# Fitting a minibinder to a histidine phosphatase family protein

How can a small helical protein grip a surface that is both greasy and polar? The target, a histidine phosphatase family protein from Propionibacteriales, presents helices bearing aromatic and aliphatic side chains beside loops rich in glycine and aspartate. Covering nonpolar groups is generally favorable, but polar groups that lose their water need new partners.

Target sequence: MRHGKAEQFAASDHERRLTERGVADATEAGRWVRAHDKLPDHALVSSAQRTLGTWAAFADGAGCDLEPVVDRALYSAGTDAALEILRTVPADAARVIVIGHNPTMAYLVHLLDDGGADPEVFAEVSAGYPTSALAVLEVESPWDQLDVAGARIAAFHVGRG

Starting binder: QRSIERLEEIIERLEAVLRRLEEGDEEDDDDDDDAERRKFKKQLIEWIRELLRWLRKVLEKLEEEEEEAQ

A model of the two together, with the target as the first chain:
């Protein structure tokens, strides 16, 4: 998931916060996940204020109280680094959410894509990855064996509250 | 060997993705609304091209190692 809409200015980029629009959009994304039975049992969240805020709003909308793993490495991760972080997910986690930044969130989806997506879903995810975009991928491998082209893009939803 | 076959499959899949993206970027109908989408799609295409260049080098090295093992 890409973080929600953020303010343009702060003391630093890392400290930029969600707008009221960004909070509303991320909250709706959480409601969508609950309504479609996609609640996560593990969360990886970049340390940036806007990704922490996105997680808080998402969790509120989803009605979940899951404790996220906050990881500064996700703030500056390239796509291959993000995949390595995914491989560290506990083996017993059934569903993981990752909240981070573009282009890495978008590229990670395309790196993992096994080519099995519905053409309409693929067209949407390849046309843009806006704030509060959430791609759902199905993974059949263990997390520590997750590799390039190892997942199927099952759904795409842009949070808009 | 299985690594080589798997890598060849991945390369072929990414080449097919790249062809679909390059064919679809000719039909724009609104310059302002599409400017960010065009930038995104262009960056995605370039990223896939770079990834393919790297994967082809890895494949070449694996084929070389297999020949040396004979």
């Amino acid at each position: 998931m890409r973080h929600g809409k953020a303010e343009q200015f702060a003391a630093s980029d890392h400290e930029r916060r969600l707008t009221e629009r960004g909070v509303a959009d991320a909250t709706e994304a959480g409601r969508w996940v609950r309504a479609h039975d996609k609640l996560p049992d593990h969360a990886l969240v970049s340390s940036a204020q806007r990704t922490l805020g996105t997680w808080a709003a998402f969790a509120d909308g989803a009605g979940c109280d899951l404790e996220p793993v906050v990881d500064r490495a996700l703030y500056s991760a390239g796509t291959d680094a993000a995949l390595e972080i995914l491989r560290t997910v506990p083996a017993d986690a059934a569903r993981v959410i990752v909240i981070g930044h573009n282009p890495t969130m978008a590229y990670l989806v395309h790196l993992l894509d096994d080519g099995g997506a519905d053409p309409e879903v693929f067209a949407e995810v390849s046309a843009g990855y806006p704030t509060s975009a959430l791609a759902v991928l199905e993974v059949e491998s263990p997390w520590d064996q997750l590799d390039v082209a190892g997942a199927r893009i099952a759904a795409f939803h842009v949070g808009r509250g | 060997q299985r690594s080589i076959e798997r890598l060849e499959e991945i390369i072929e899949r990414l080449e097919a993705v790249l062809r679909r993206l390059e064919e679809g970027d000719e039909e724009d109908d609104d310059d302002d609304d599409d400017a960010e989408r065009r930038k995104f799609k262009k960056q995605l295409i370039e990223w896939i091209r770079e990834l393919l260049r790297w994967l082809r080098k890895v494949l070449e090295k694996l084929e070389e190692e297999e020949e040396e093992a004979q």

All complexes here are computer models, so structures and binding outcomes alike are predicted rather than measured.

Each mutant is compared with the parent sequence, the best design so far. Substitutions are always in the 70-residue binder; residues numbered above 70 belong to the target.

## 1. Lysine 42 to glutamine, isoleucine 48 to methionine

Both residues sit on the binder's second helix, without steady target contact. Modeled against the target, this mutant gains affinity and becomes the parent sequence.

Met48 reaches the target's His110, while Gln42 stays unengaged. Binder Arg20 also gains hydrogen bonds to the Gly115 and Ala117 backbone. Methionine's reach may help, but neither substitution is tested alone.

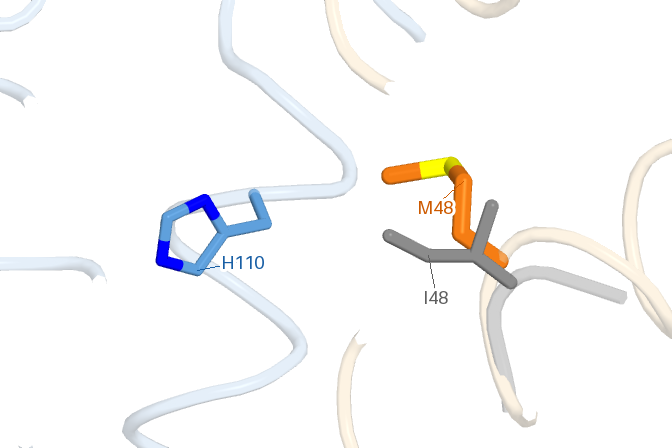
Isoleucine 48 to methionine beside His110, with the old side chain gray, the new one orange and the target's residues blue. Only one of the repeated predictions is pictured each time, with dashes for its possible hydrogen bonds; a bond that most other predictions lack is treated as absent in the text.

## 2. Arginine 13 to asparagine

On the first helix, Arg13 lies against target Ala149 and hydrogen-bonds to its backbone. Introducing asparagine keeps predicted affinity about the same, and the parent sequence stays.

Asn13 still touches Ala149 but bonds to the Asp113 backbone, while binder Arg6 gains a bond to the Val148 backbone. The new bonds plausibly offset the lost one.

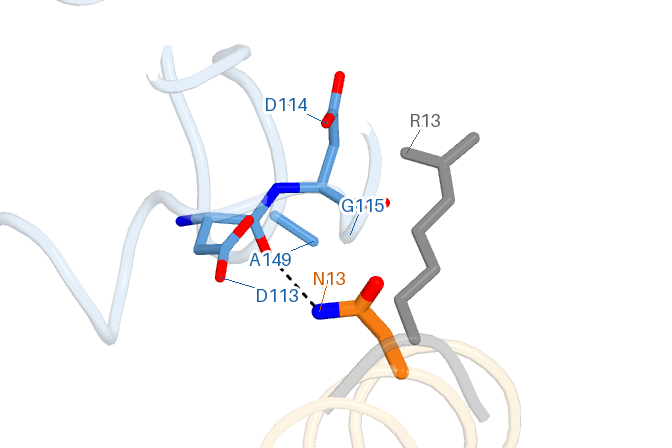
Arginine 13 to asparagine among target Asp113, Asp114, Gly115 and Ala149.

## 3. Leucine 44 to methionine

Leu44, on the second helix, nestles among target Tyr107, His110 and Ser126. This substitution greatly weakens predicted affinity and is dropped.

No reliable bound arrangement emerges, so contacts cannot explain the loss. Both side chains are hydrophobic, which suggests that leucine's branched shape matters.

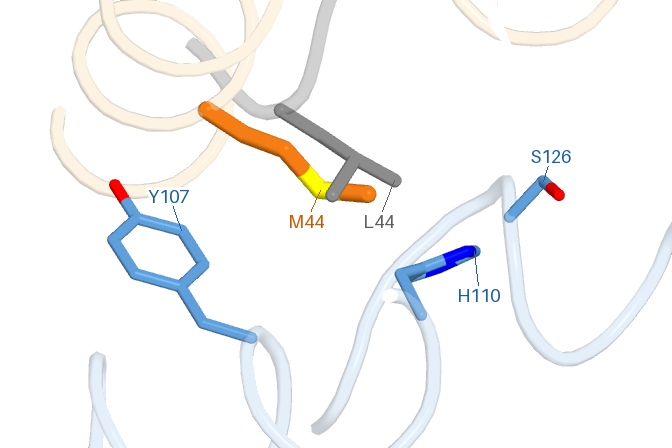
Leucine 44 to methionine with target Tyr107, His110 and Ser126.

## 4. Lysine 41 to serine, leucine 51 to tryptophan

These second-helix residues only graze the target, Lys41 at Ser126 and Leu51 at Leu111. The mutant shows a loss in computed affinity and is set aside.

Ser41 hydrogen-bonds to the Ser126 backbone and Trp51 meets Leu111 and Val148, but binder Leu44 loses Ser126. The added contacts may come at the expense of existing packing.

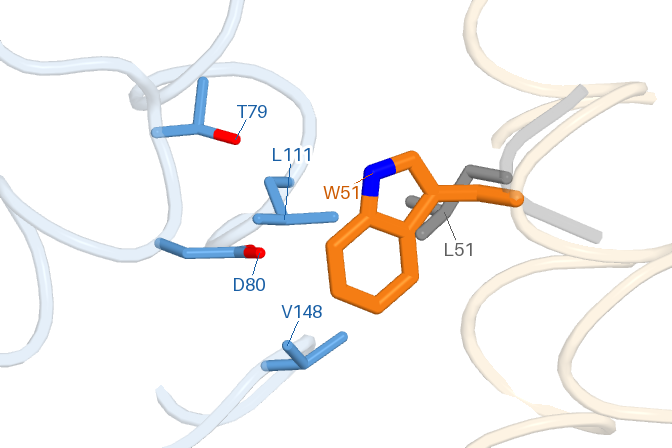
Leucine 51 to tryptophan near target Thr79, Asp80, Leu111 and Val148.

## 5. Isoleucine 10 to lysine, glutamine 43 to isoleucine

Ile10, on the first helix, rests on target Val148; Gln43, on the second, brushes Tyr107. Introducing the pair lowers predicted affinity, so neither is kept.

Lys10 retains Val148 and forms a salt bridge with Asp147, while Ile43 still only skims Tyr107. The bridge may not repay the cost of putting a charge beside nonpolar surface, although either substitution could be responsible.

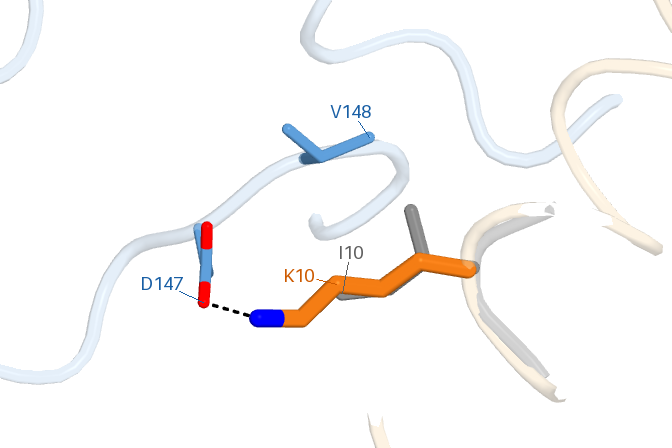
Isoleucine 10 to lysine beside target Asp147 and Val148.

## 6. Tryptophan 47 to valine

From the second helix, Trp47 spans target Thr79, Tyr107 and Leu111. Valine here weakens expected affinity, and the parent sequence stands.

The mutant cannot be placed on the target with confidence. Valine is probably too small to cover this patch.

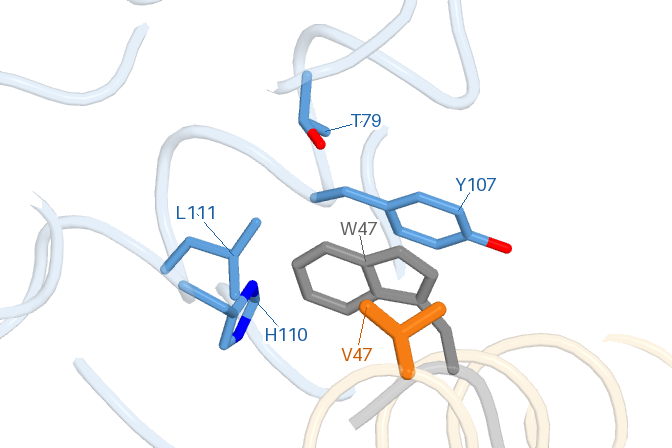
Tryptophan 47 to valine with target Thr79, Tyr107, His110 and Leu111.

## 7. Arginine 2 to tyrosine, alanine 16 to arginine

Neither Arg2, in the binder's opening loop, nor Ala16, on its first helix, touches the target consistently. The prediction for this mutant is a gain in affinity, and both substitutions carry forward.

Tyr2 lies against Asp147 and hydrogen-bonds to it. Arg16 bonds to the Asp114 backbone and touches Gly115, while binder Leu14 picks up Ala149. Hydrogen-bond donors plausibly suit these oxygen-rich loops, though the credit cannot be divided.

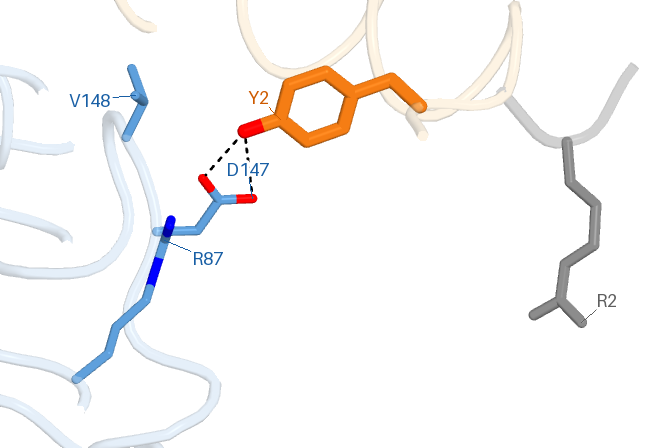
Arginine 2 to tyrosine near target Arg87, Asp147 and Val148, with the old binder superimposed on the new pose.

## 8. Isoleucine 10 to alanine, leucine 21 to phenylalanine

Along the first helix, Ile10 contacts target Val148 and Leu21 contacts Phe122. Making both substitutions lowers modeled affinity, and they are discarded.

Phe21 adds Ser126, but Ala10 hardly reaches Val148 or Ala149. Despite some new packing elsewhere, binder Tyr2 loses its hydrogen bond and Arg13 lets go of Ala149. Shrinking one side chain while enlarging another may shift the helix.

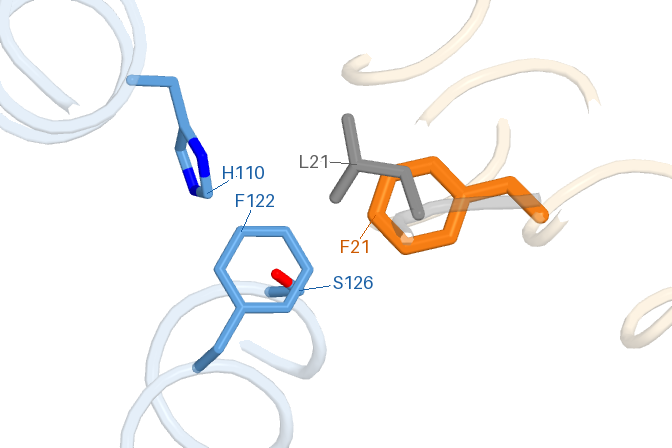
Leucine 21 to phenylalanine among target His110, Phe122 and Ser126.

## 9. Arginine 20 to methionine, phenylalanine 40 to leucine

Arg20, on the first helix, bonds to the target backbone at Gly115 and Ala117 and leans on Phe122. Phe40, on the second, fits against Ala106 and the stretch from Ser126 to Tyr129. Together these substitutions sharply weaken predicted affinity and are dropped.

The model gives no trustworthy pose to inspect. Methionine cannot donate arginine's hydrogen bonds and leucine lacks the broad ring, so either could contribute.

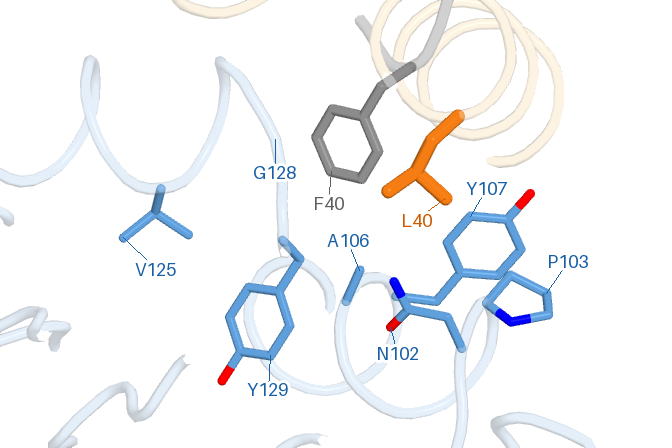
Phenylalanine 40 to leucine near target residues including Ala106, Val125, Gly128 and Tyr129.

## 10. Arginine 16 to valine, arginine 20 to lysine

Both binder arginines hydrogen-bond to the backbone of one target loop, Arg16 at Asp114 and Arg20 at Gly115 and Ala117. This mutant registers a loss in computed affinity, so the arginines stay.

Val16 merely brushes Gly115. Lys20 keeps Gly115 and Phe122 but loses Ala117, and binder Arg13 and Leu14 shed some packing. Arginine's forked tip probably bridges backbone oxygens better than lysine's single amine.

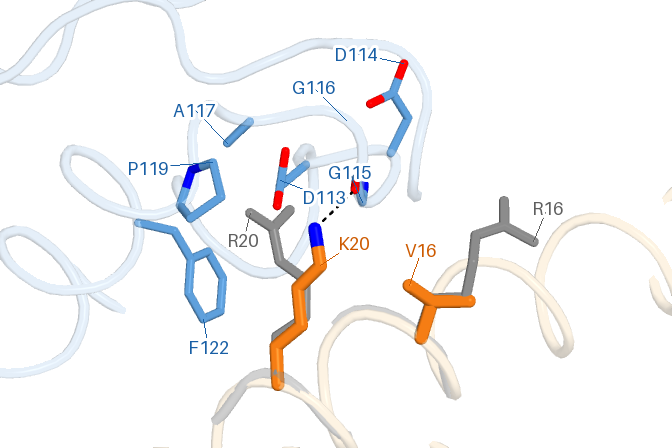
Arginine 16 to valine and arginine 20 to lysine along target Asp113 to Ala117, with Pro119 and Phe122.

## 11. Tryptophan 47 to phenylalanine

Binder Trp47 still covers target Thr79, Tyr107 and Leu111. Introducing phenylalanine raises predicted affinity, giving a new parent sequence.

Phe47 keeps the same partners, and binder Leu14 now reaches Leu111. Given valine's result, the patch seems to want a ring, with the smaller one perhaps letting neighbors settle closer.

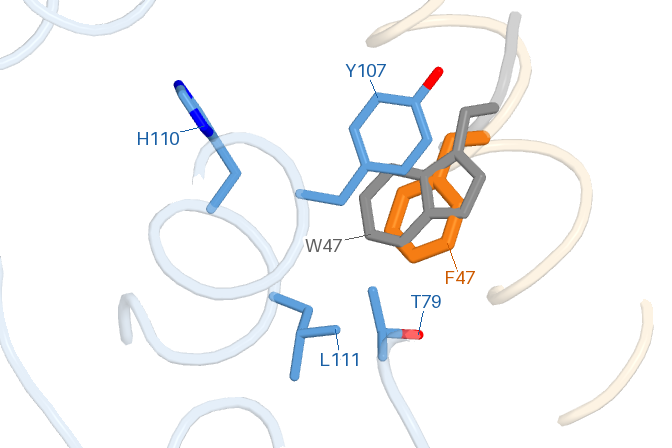
Tryptophan 47 to phenylalanine with target Thr79, Tyr107, His110 and Leu111.

## 12. Arginine 13 to lysine, lysine 41 to isoleucine

Arg13 touches target Asp114 and Ala149, bonding to the latter's backbone, while Lys41 now rests on Ser126. This pair weakens expected affinity by a large margin and is not kept.

Lys13 retains the packing without the hydrogen bond, and Ile41 only grazes Ser126 and Ala127. Binder Leu14 and Phe47 lose Leu111, although Leu51 gains it. The tolerated Asn13 had a backbone bond, so its absence may matter here, but Ile41 could also be responsible.

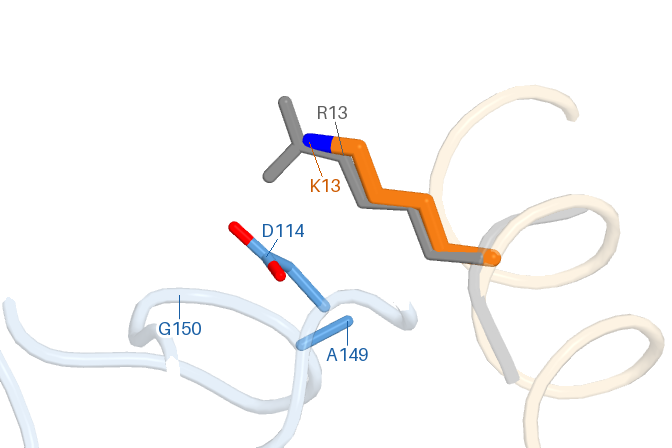
Arginine 13 to lysine beside target Asp114, Ala149 and Gly150.

## 13. Glycine 24 to isoleucine, glutamine 43 to methionine, tryptophan 54 to valine, glutamate 63 to lysine

Gln43 skims target Tyr107. Gly24, in a binder loop, has no steady contact, nor do Trp54 and Glu63 on the second helix. Modeled against the target, the mutant gains affinity, and all four substitutions enter the parent sequence.

Ile24 covers Phe122 and Ala123, and Met43 settles onto Tyr107; Val54 and Lys63 remain unengaged. Binder Arg37 gains Ala127 as Met48 leaves His110. Added nonpolar burial is a likely explanation, though no substitution is isolated.

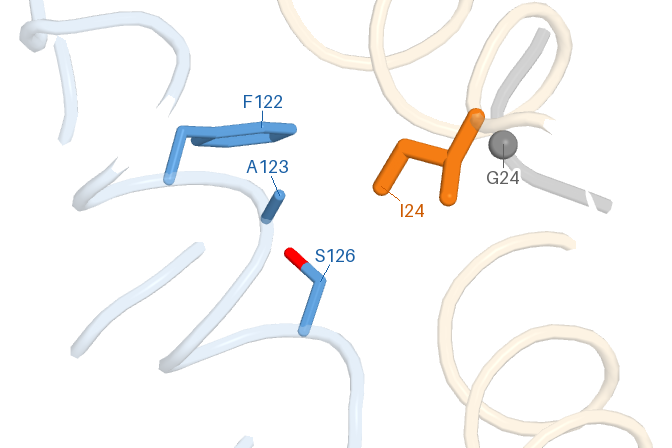
Glycine 24 to isoleucine near target Phe122, Ala123 and Ser126.

## 14. Arginine 6 to leucine, isoleucine 10 to glutamate

On the first helix, Arg6 lightly touches target Asp147 and Ile10 sits against Val148. Introducing these substitutions greatly lowers predicted affinity, and the parent sequence stays.

Leu6 makes no lasting contact. Glu10 still meets Val148 but brings its negative charge near Asp147. Repulsion is the likely problem, perhaps worsened by removing the positive arginine.

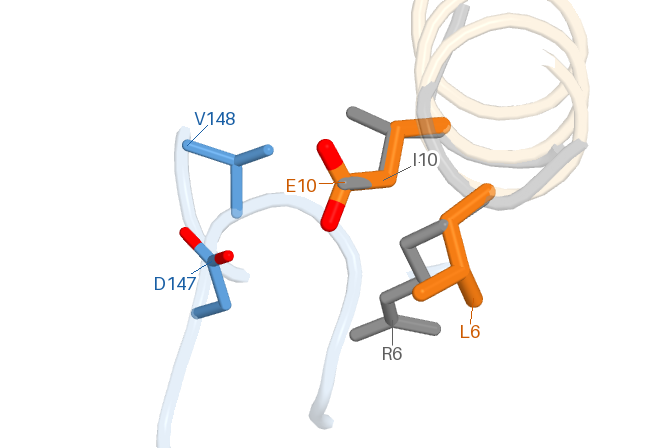
Isoleucine 10 to glutamate and arginine 6 to leucine beside target Asp147 and Val148.

## 15. Tyrosine 2 to arginine, arginine 20 to glutamine, methionine 43 to arginine, lysine 61 to arginine

Tyr2 bonds to target Asp147, Arg20 holds Gly115, Ala117 and Phe122, and Met43 lies on Tyr107. Lys61, on the second helix, has no regular partner. The combination weakens computed affinity and is set aside.

Arg2 and Arg61 make no steady contact, Gln20 keeps only Phe122, and Arg43 scarcely meets Tyr107. The lost hydrogen bonds and packing probably outweigh binder Met48's return to His110.

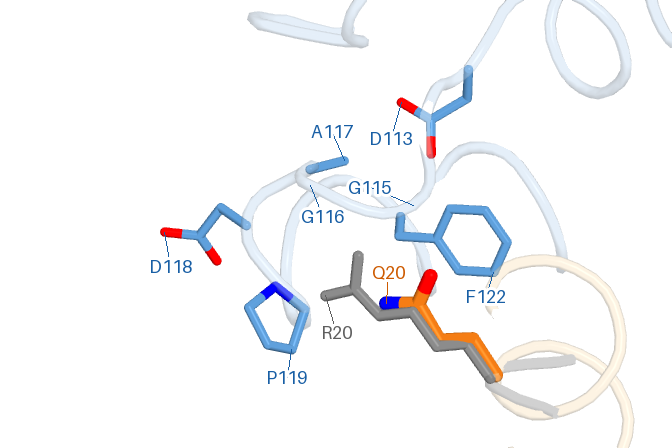
Arginine 20 to glutamine near target Asp113, Gly115 to Pro119, and Phe122.

## 16. Leucine 14 to isoleucine, valine 17 to threonine, arginine 37 to leucine, phenylalanine 40 to glutamine

On the first helix, Leu14 touches target Val148 and Ala149, and Val17 touches Asp113 and Phe122. On the second, Arg37 meets Ala127, and Phe40 contacts Ala106 and Ser126 to Tyr129. The mutant shows a large loss in predicted affinity and is discarded.

Ile14 keeps only Val148, Thr17 only Phe122, and Leu37 shifts to Gly128. Gln40 just brushes Gly128 and Tyr129. Binder Met43 and Leu44 lose some packing, despite gains elsewhere on His110 and Leu111. Removing the ring is a plausible cause, but the substitutions cannot be separated.

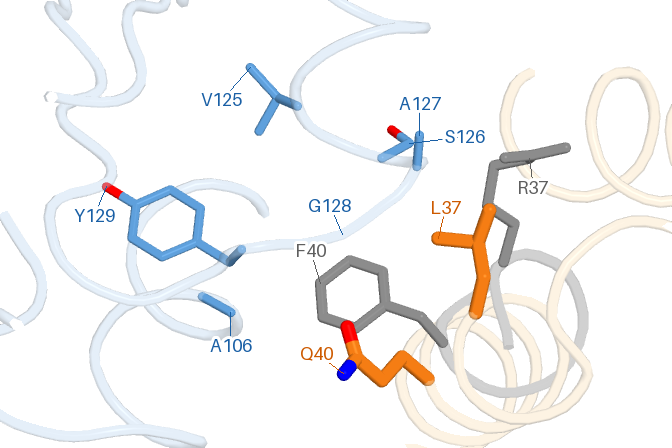
Phenylalanine 40 to glutamine and arginine 37 to leucine with target Ala106 and Val125 to Tyr129.

## What this target wants

The best design is mutant 13, which also inherits the substitutions of mutants 1, 7 and 11. It is predicted to bind far better than the starting binder, with a confidently modeled interface.

Final sequence: QYSIERLEEIIERLERVLRRLEEIDEEDDDDDDDAERRKFKQMLIEFMRELLRVLRKVLEKLKEEEEEAQ

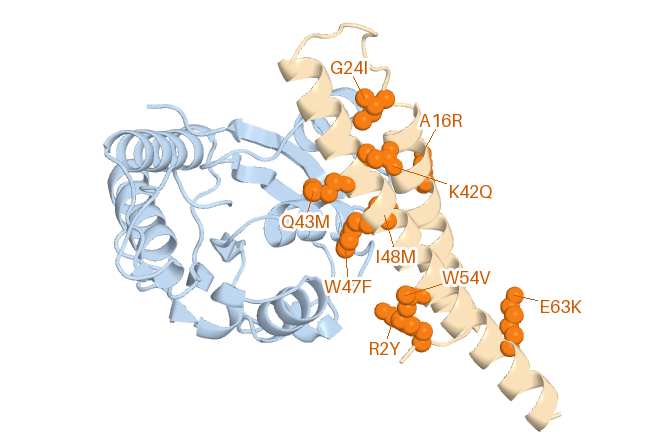
The final complex, with the target pale blue, the binder pale orange and side chains that differ from the start as orange spheres.

On the binder's second helix, the predictions favor a closely fitted hydrophobic face: Phe40 against target Ala106 and Ser126 to Tyr129, with Met43, Leu44 and Phe47 around Tyr107. Single substitutions give the clearest evidence, preferring leucine to methionine at 44, and phenylalanine to tryptophan or valine at 47.

Along the first helix and its flanking loops, they favor nonpolar side chains at 10 and 14 against target Val148, and at 17, 21 and 24 around Phe122. The target's loops call for hydrogen-bond donors: Tyr2 for Asp147, Arg20 for the Gly115 and Ala117 backbone, and a backbone partner at 13, where asparagine does about as well as arginine.

With less certainty, since these changes come in combinations, the predictions argue against removing the ring at 40, replacing Arg20, or placing a small or charged residue at 10, especially an acid beside target Asp147. They favor adding contacts at the rim while the central packing and backbone hydrogen bonds stay intact.